# Recognition of the bacterial protein Era by a nanobody

A site built from strands and loops presents greasy side chains, charges and exposed backbone groups side by side. A binder has to cover the nonpolar parts while compensating the polar ones for the water they lose. The bacterial GTP-binding protein Era posed this problem to a nanobody of 118 residues.

Target sequence: MTDARIPISIWIDAHLRRLNEIGRGYYILNKGAFAAGTVLVKINLLDGFSHILTQIRDMDGNLGWMNATKEERVAESDADAYIRRAVDRDPDIWVIEVEDREGINPFEGKLIL

Starting nanobody: EVQLVESGGGLVQPGRSLTLSCAASGFTVSSYAMGWYRQAPGKQRELVAAILDSVAYYADSVKGRFTISRDNAKNSIYLQMNSLRPEDTALYYCARMPNAGSGDEGVWGQGTQVTVSS

Predicted starting complex, target first:
């Protein structure tokens, strides 16, 4: 049985609209593939550090997130370098930066560490 | 023609170790989140460990005892299982986990049996 899935870009836009509604800042650092791109989230802690999370799904299709880097708190220059390398390897990924002093990931899915 | 072939299962005594291997073909393991799942008789299949890039996840029941690793040159992943217990008895599956953004379906291996018994 094949289930229809919404394009990743539409899914992202829905979440960004919610961020706008609560007044949270965001930036699209790389636009990925319309339907099929993986999402990388940079959570800017507004103290010179960030978390970088990459999207993952389990075999049942449940969405989750993993730290993309061994260090959970990543200095901004290191975070930017990591993101540049990730986009160079796969320009189809979406990279979204969100600002949150508490490090909350606004995107749907359970954090997996 | 994507395939995952597990090996390394067997019958072992409690407290012993085993290494499971999963050889992948038809895709590059470093491009996907890869996982080990297990299914004990009468139970649901559960995620045991996953690896993506340089970061690994482990279920609480195996943390500290099992280690997932990846060898890109051999296009393979491994599960090192130490201090095995009877409750680790299960059919172990290698899995290519779905691409998170695309909705691609995951890929299962056929499984390798691990039996921990006196």

All structures and binding effects were model predictions, and experiments might show otherwise. Residues are numbered sequentially along each chain, without an antibody numbering scheme. Each variant was made from, and compared with, the best design up to that point, called the baseline.

## A95H

The predicted interaction with Era suffered greatly in the A95H variant. Binder Ala95, in CDR3, had rested against target Met59, and with histidine there the complex could not be modelled with confidence. The ring probably needed more room than the site offered.

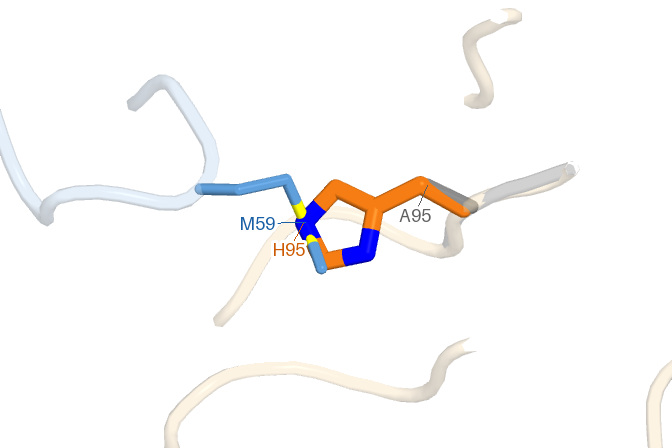
A95H laid onto the earlier pose beside target Met59, with the old side chain gray, the new one orange and the target blue. Throughout, dashed lines are the polar contacts of just the one model drawn; the description keeps to bonds found in a majority of the models.

## P98E

P98E left the nanobody a far weaker binder in the prediction. Pro98 of CDR3 had lain against target Arg57, Asp58 and Met59, whereas the variant found no reliable placement. Losing the rigid ring and bringing a negative charge near Asp58 were both plausible causes.

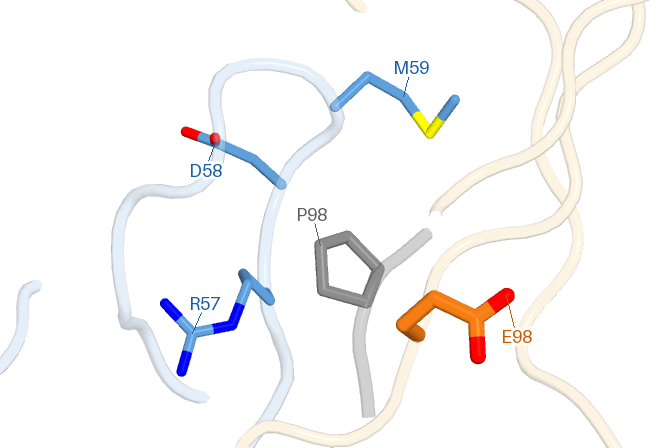
P98E with target Arg57, Asp58 and Met59.

## A56S/Y57F

For computed complex formation, A56S/Y57F made essentially no difference. In CDR2, Phe57 met target Leu113 as tyrosine had, suggesting that the hydroxyl mattered little, and Ser56 gave up a marginal contact with target Met66. Binder Ala33 and Met97 also ceased to pack against target Ile56. The pair was not kept.

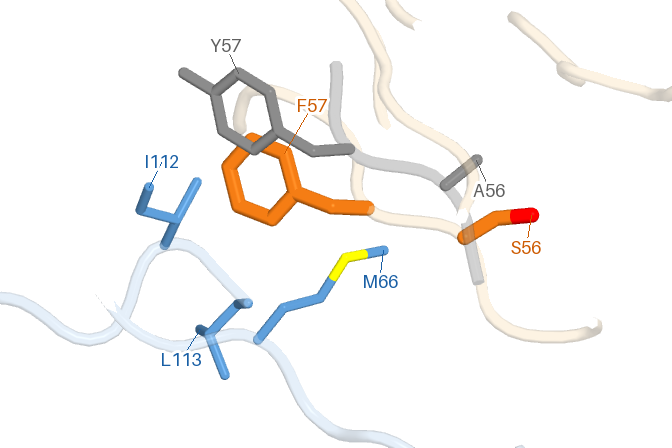
A56S/Y57F with target Met66, Ile112 and Leu113.

## P98F

The modelled interaction suffered severely with P98F. Proline's fit against target Arg57, Asp58 and Met59 gave way to an uncertain placement of the whole binder. Since an uncharged side chain fared as poorly as glutamate, size or backbone shape seemed to matter here.

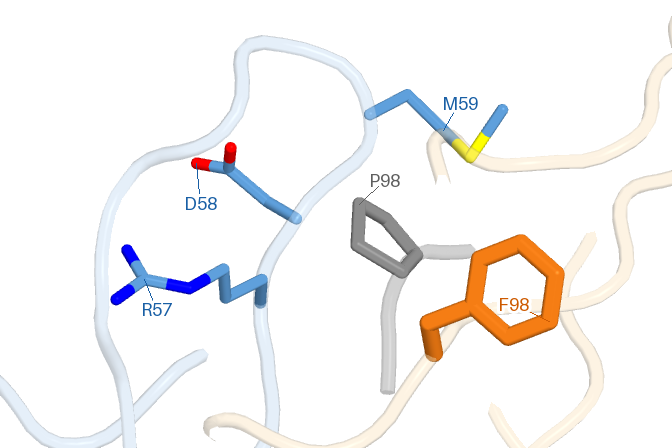
P98F with target Arg57, Asp58 and Met59.

## M97H

M97H made the nanobody a stronger predicted binder and became the baseline. Methionine at this CDR3 position had leaned on target Ile56, Asp58 and Met59. Histidine retained the Met59 contact and formed a hydrogen bond to the backbone of target Arg57. Its flat, polar ring apparently suited a place where a backbone group lay beside a greasy side chain.

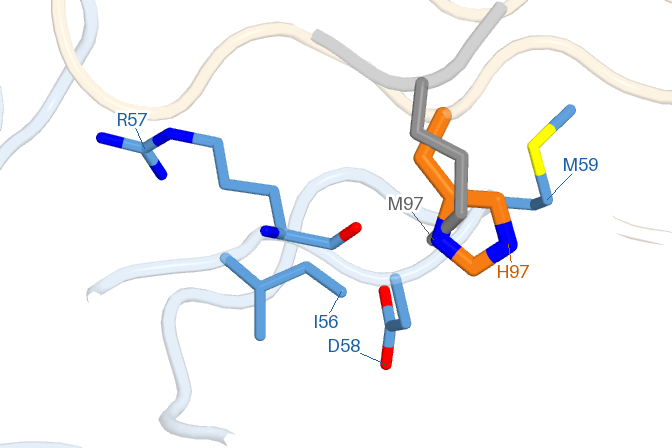
M97H with target Ile56, Arg57, Asp58 and Met59.

## S102I

S102I had no clear consequence for predicted complex formation and was set aside. Ser102 of CDR3 had grazed target Ala36, while isoleucine reached target Arg5 and Ala35. The contacts did not explain why the added packing brought no benefit.

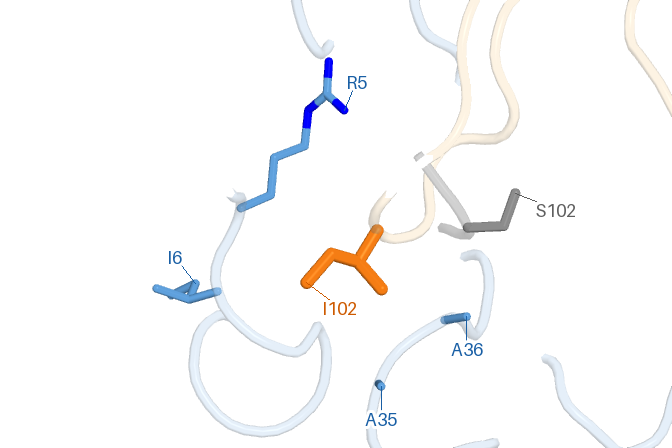
S102I with target Arg5, Ile6, Ala35 and Ala36.

## Y57R

The computed interaction benefited from Y57R, which joined M97H in the baseline. Binder Tyr57 had packed against target Leu113. Arginine did so too, and also lay along target Met66 and Asn67, formed a salt bridge with Glu72 and hydrogen-bonded to the Leu113 backbone. Its long, flexible chain probably fitted this patch better than a ring, although binder Ala100 lost its contact with target Gln55.

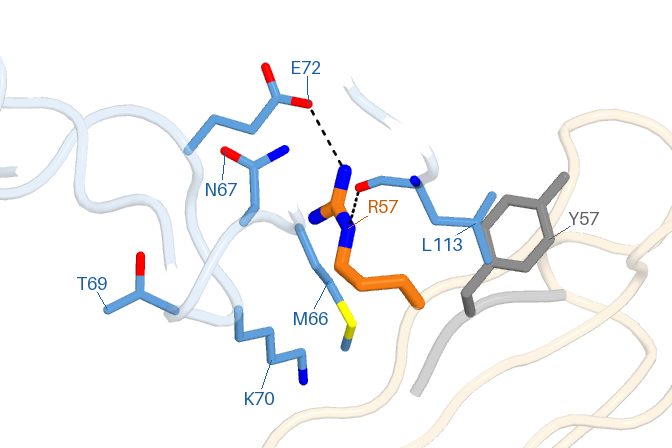
Y57R with target Met66, Asn67, Glu72 and Leu113.

## V55Q/G101F

V55Q/G101F left the nanobody a weaker binder in the model. Gln55 in CDR2 preserved valine's contacts with target Ala68 and Thr69. In CDR3, where Gly101 had only skimmed the surface, phenylalanine reached target Ile8, Trp11 and Gln55, and binder His97 gained a contact with target Ile56. Lost glycine flexibility or a poorly accommodated amide might have outweighed these additions, but neither replacement was tested alone.

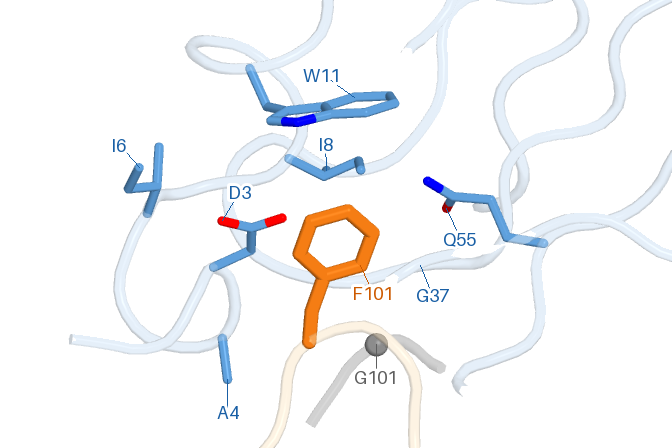
G101F with target Ile8, Trp11, Gly37 and Gln55.

## R57Y/H97R

The consequence of R57Y/H97R for predicted complex formation was a large loss. Binder Tyr57 touched target Met66 and Leu113 and hydrogen-bonded to Asn67, but lacked arginine's links to Glu72 and the Leu113 backbone. Binder Arg97 still met target Met59, without histidine's bond to the backbone of target Arg57. New contacts from binder Asp53 to target Tyr82 and from binder Ala100 to target Gln55 did not compensate. Undoing Y57R presumably explained part of the decline, though H97R was never isolated.

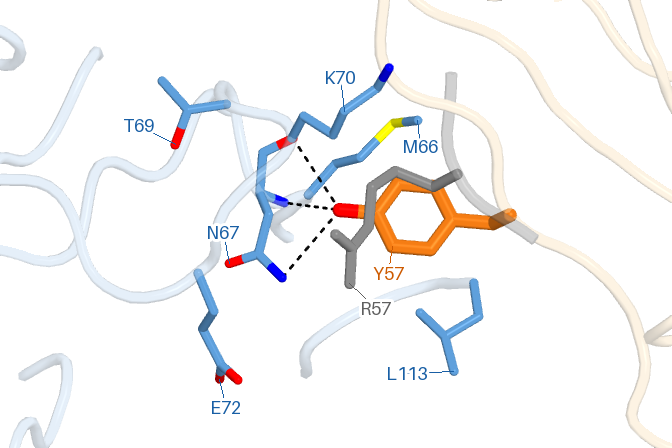
R57Y with target Met66, Asn67, Glu72 and Leu113.

## H97D

The modelled interaction suffered heavily in the H97D variant. Histidine had engaged both Met59 and the Arg57 backbone of the target, while aspartate yielded no trustworthy complex. A short carboxylate would be expected to cover methionine poorly, and might also have been repelled by target Asp58.

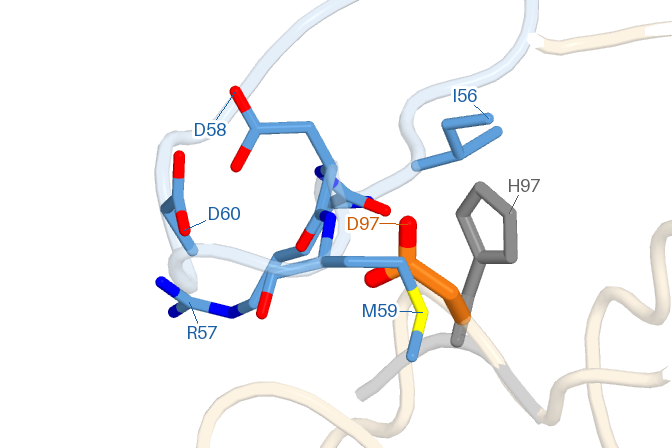
H97D laid onto the earlier pose, with target Ile56 through Asp60.

## V55Y

V55Y made the nanobody a weaker predicted binder. Tyrosine kept valine's contacts with target Ala68 and Thr69 and extended to Lys70, while binder Leu52 picked up target Thr54. These contacts gave no evident reason for the decline, although the target loop may have favored a compact neighbor.

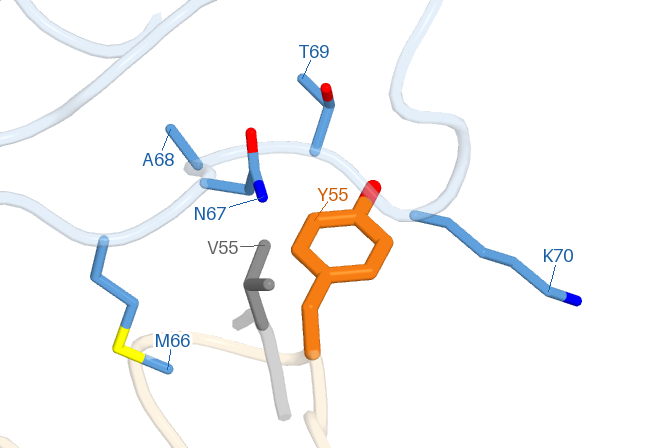
V55Y with target Met66 through Lys70.

## D53R

For computed complex formation, D53R made little difference, and the baseline stood. Asp53 of CDR2 had been in slight contact with target Tyr82 and Arg89. Arginine put a like charge close to Arg89, and elsewhere binder Arg57 gained packing against target Glu72. Water may have screened the repulsion at this loosely engaged position.

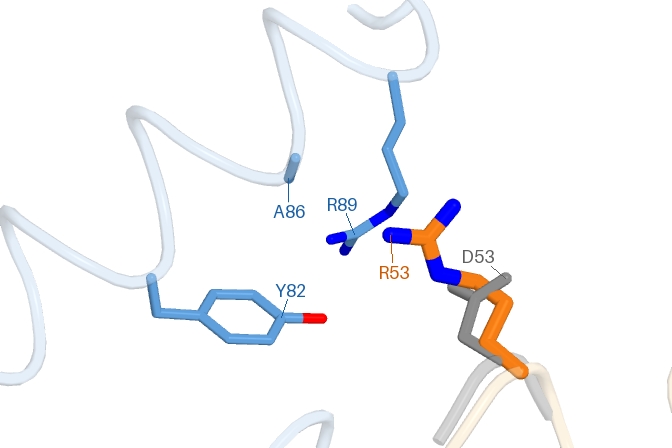
D53R with target Tyr82, Ala86 and Arg89.

## A50I/S54D

The predicted interaction benefited from A50I/S54D, and both CDR2 replacements were carried forward. Ala50 had scarcely reached target Met66 and Leu113, whereas isoleucine packed against both, and binder Val55 also came against Met66. Asp54 brushed target Lys70, where serine had held no steady contact. Better filling of a nonpolar gap was a plausible cause, as was a weak charge attraction, but the two could not be separated.

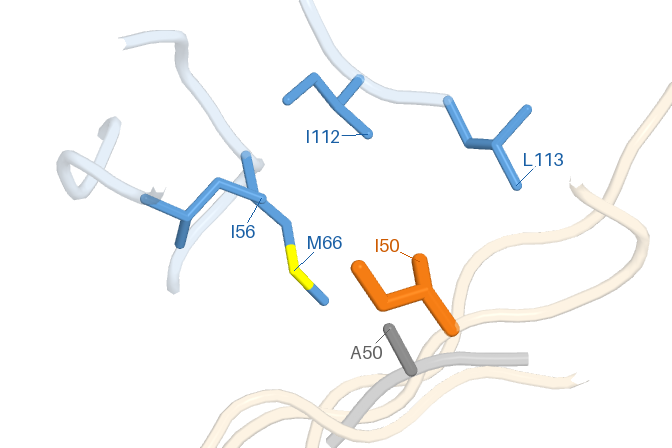
A50I with target Ile56, Met66, Ile112 and Leu113.

## R57L/A59I

R57L/A59I left the nanobody an about equally good binder in the model and was not adopted. Binder Leu57 lay against target Met66, Asn67 and Leu113, without arginine's salt bridge to Glu72 or its backbone hydrogen bond. Binder Ile59, like alanine, hardly reached Leu113. In this setting, aliphatic packing seemed able to stand in for the polar links.

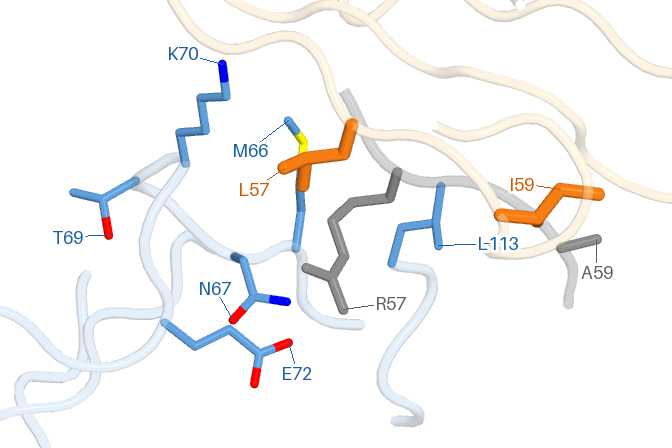
R57L/A59I with target Met66, Asn67, Glu72 and Leu113.

## H97N

H97N brought a large loss in predicted complex formation. Asparagine kept the hydrogen bond to the backbone of target Arg57 but packed against Ile56 in place of Met59, and the binder shifted. Its Ala95 and Pro98 also parted from Met59, and its Val55 from target Met66. A new salt bridge from binder Asp53 to target Arg89 and a contact from binder Ile50 to target Ile56 did not make up for this. The hydrogen bond appeared insufficient without the ring's packing.

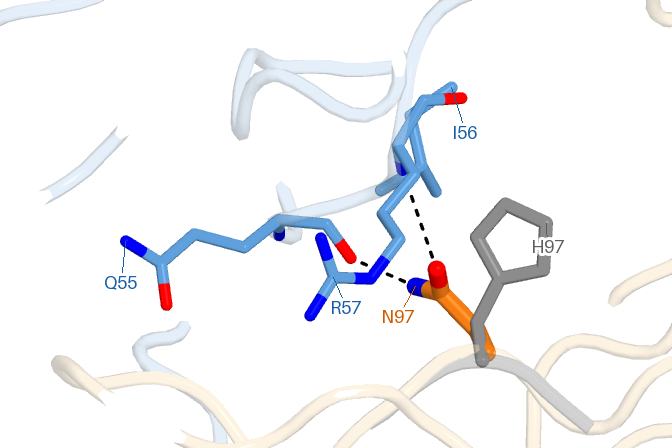
H97N with target Gln55, Ile56 and Arg57, the old binder laid onto the new pose.

## Y58L

The computed interaction was essentially unaffected by Y58L, which was not retained. Tyrosine and leucine at this CDR2 position both only grazed target Leu113, so there was probably little to gain or lose.

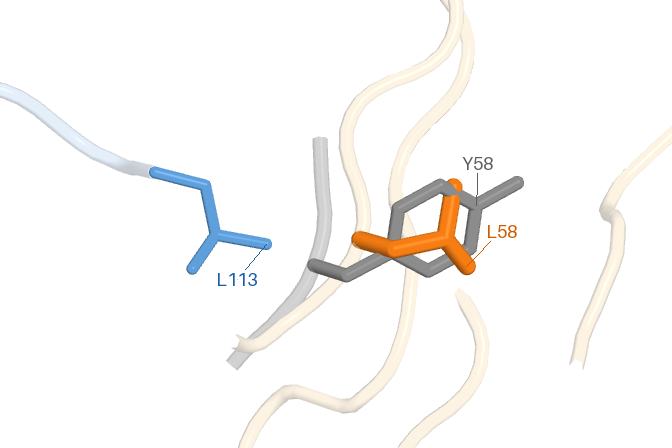
Y58L with target Leu113.

## I51K

I51K left predicted binding about as strong as before, and the baseline unchanged. Neither side chain at this CDR2 position made lasting contact with Era, which likely explained why a charge was tolerated.

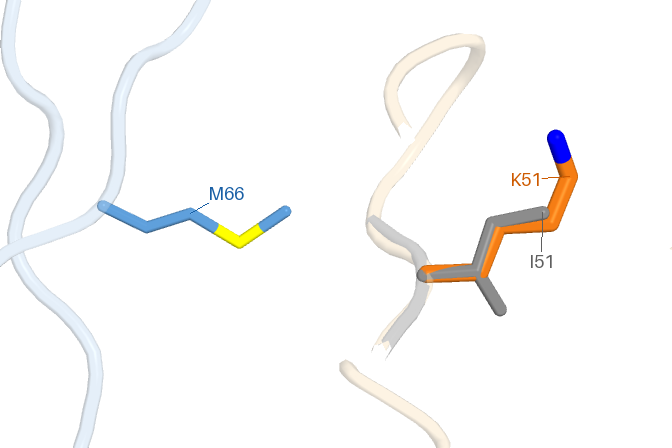
I51K with target Met66.

## P98V

The consequence of P98V for modelled complex formation was a loss. Valine packed against target Arg57 and made a backbone hydrogen bond to it, but surrendered proline's contacts with Asp58 and Met59. Binder Asn99 and Ala100 also lost their backbone hydrogen bonds to target Arg57. Proline thus seemed to shape CDR3 for its neighbors as well as supplying contacts.

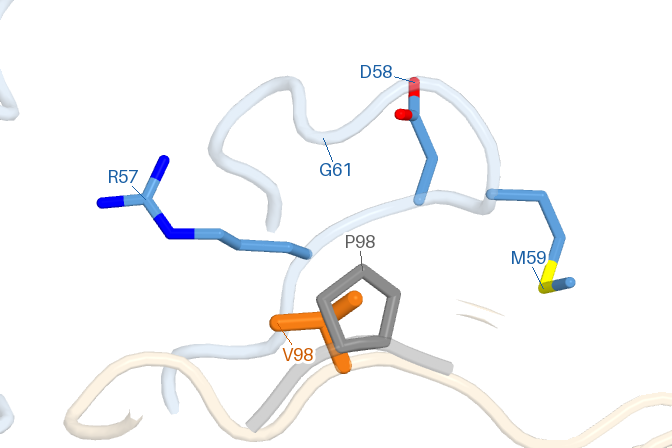
P98V with target Arg57, Asp58, Met59 and Gly61.

## The design carrying A50I/S54D/Y57R/M97H

The best design combined these four replacements. It was predicted to bind far better than the starting nanobody, and its interface was modelled with confidence.

Final sequence: EVQLVESGGGLVQPGRSLTLSCAASGFTVSSYAMGWYRQAPGKQRELVAIILDDVARYADSVKGRFTISRDNAKNSIYLQMNSLRPEDTALYYCARHPNAGSGDEGVWGQGTQVTVSS

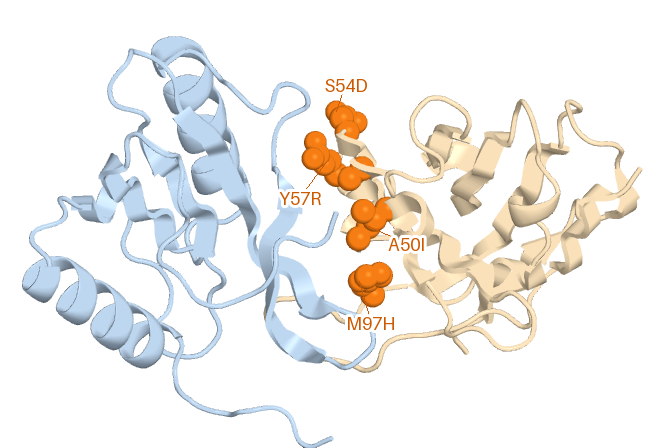
The whole final complex, with Era pale blue, the nanobody pale orange and the side chains of A50I/S54D/Y57R/M97H as orange spheres.

The predictions favored, above all, a binder that surrounded target Met59, here with framework Tyr37 and Trp108 and with Ala95, His97 and Pro98 of CDR3. They preferred a small residue at 95, a ring able both to pack and to hydrogen-bond at 97, and proline at 98, with the backbone of binder Asn99 and Ala100 bonded to target Arg57.

A second patch, around target Met66 and Leu113, was covered by binder Leu47, Ile50, Leu52, Val55 and Arg57. Here the predictions favored aliphatic surface, with compact valine at 55 and arginine over tyrosine at 57, although leucine served comparably at 57 alongside Ile59. Binder positions 51, 53, 58 and 102 were indifferent to the replacements tried.

The changes to avoid, by the same predictions, were bulk at binder positions 95 and 55, short polar or acidic residues at 97, and removal of Pro98. Contacts gained elsewhere did not make up for a loosened hold on target Met59.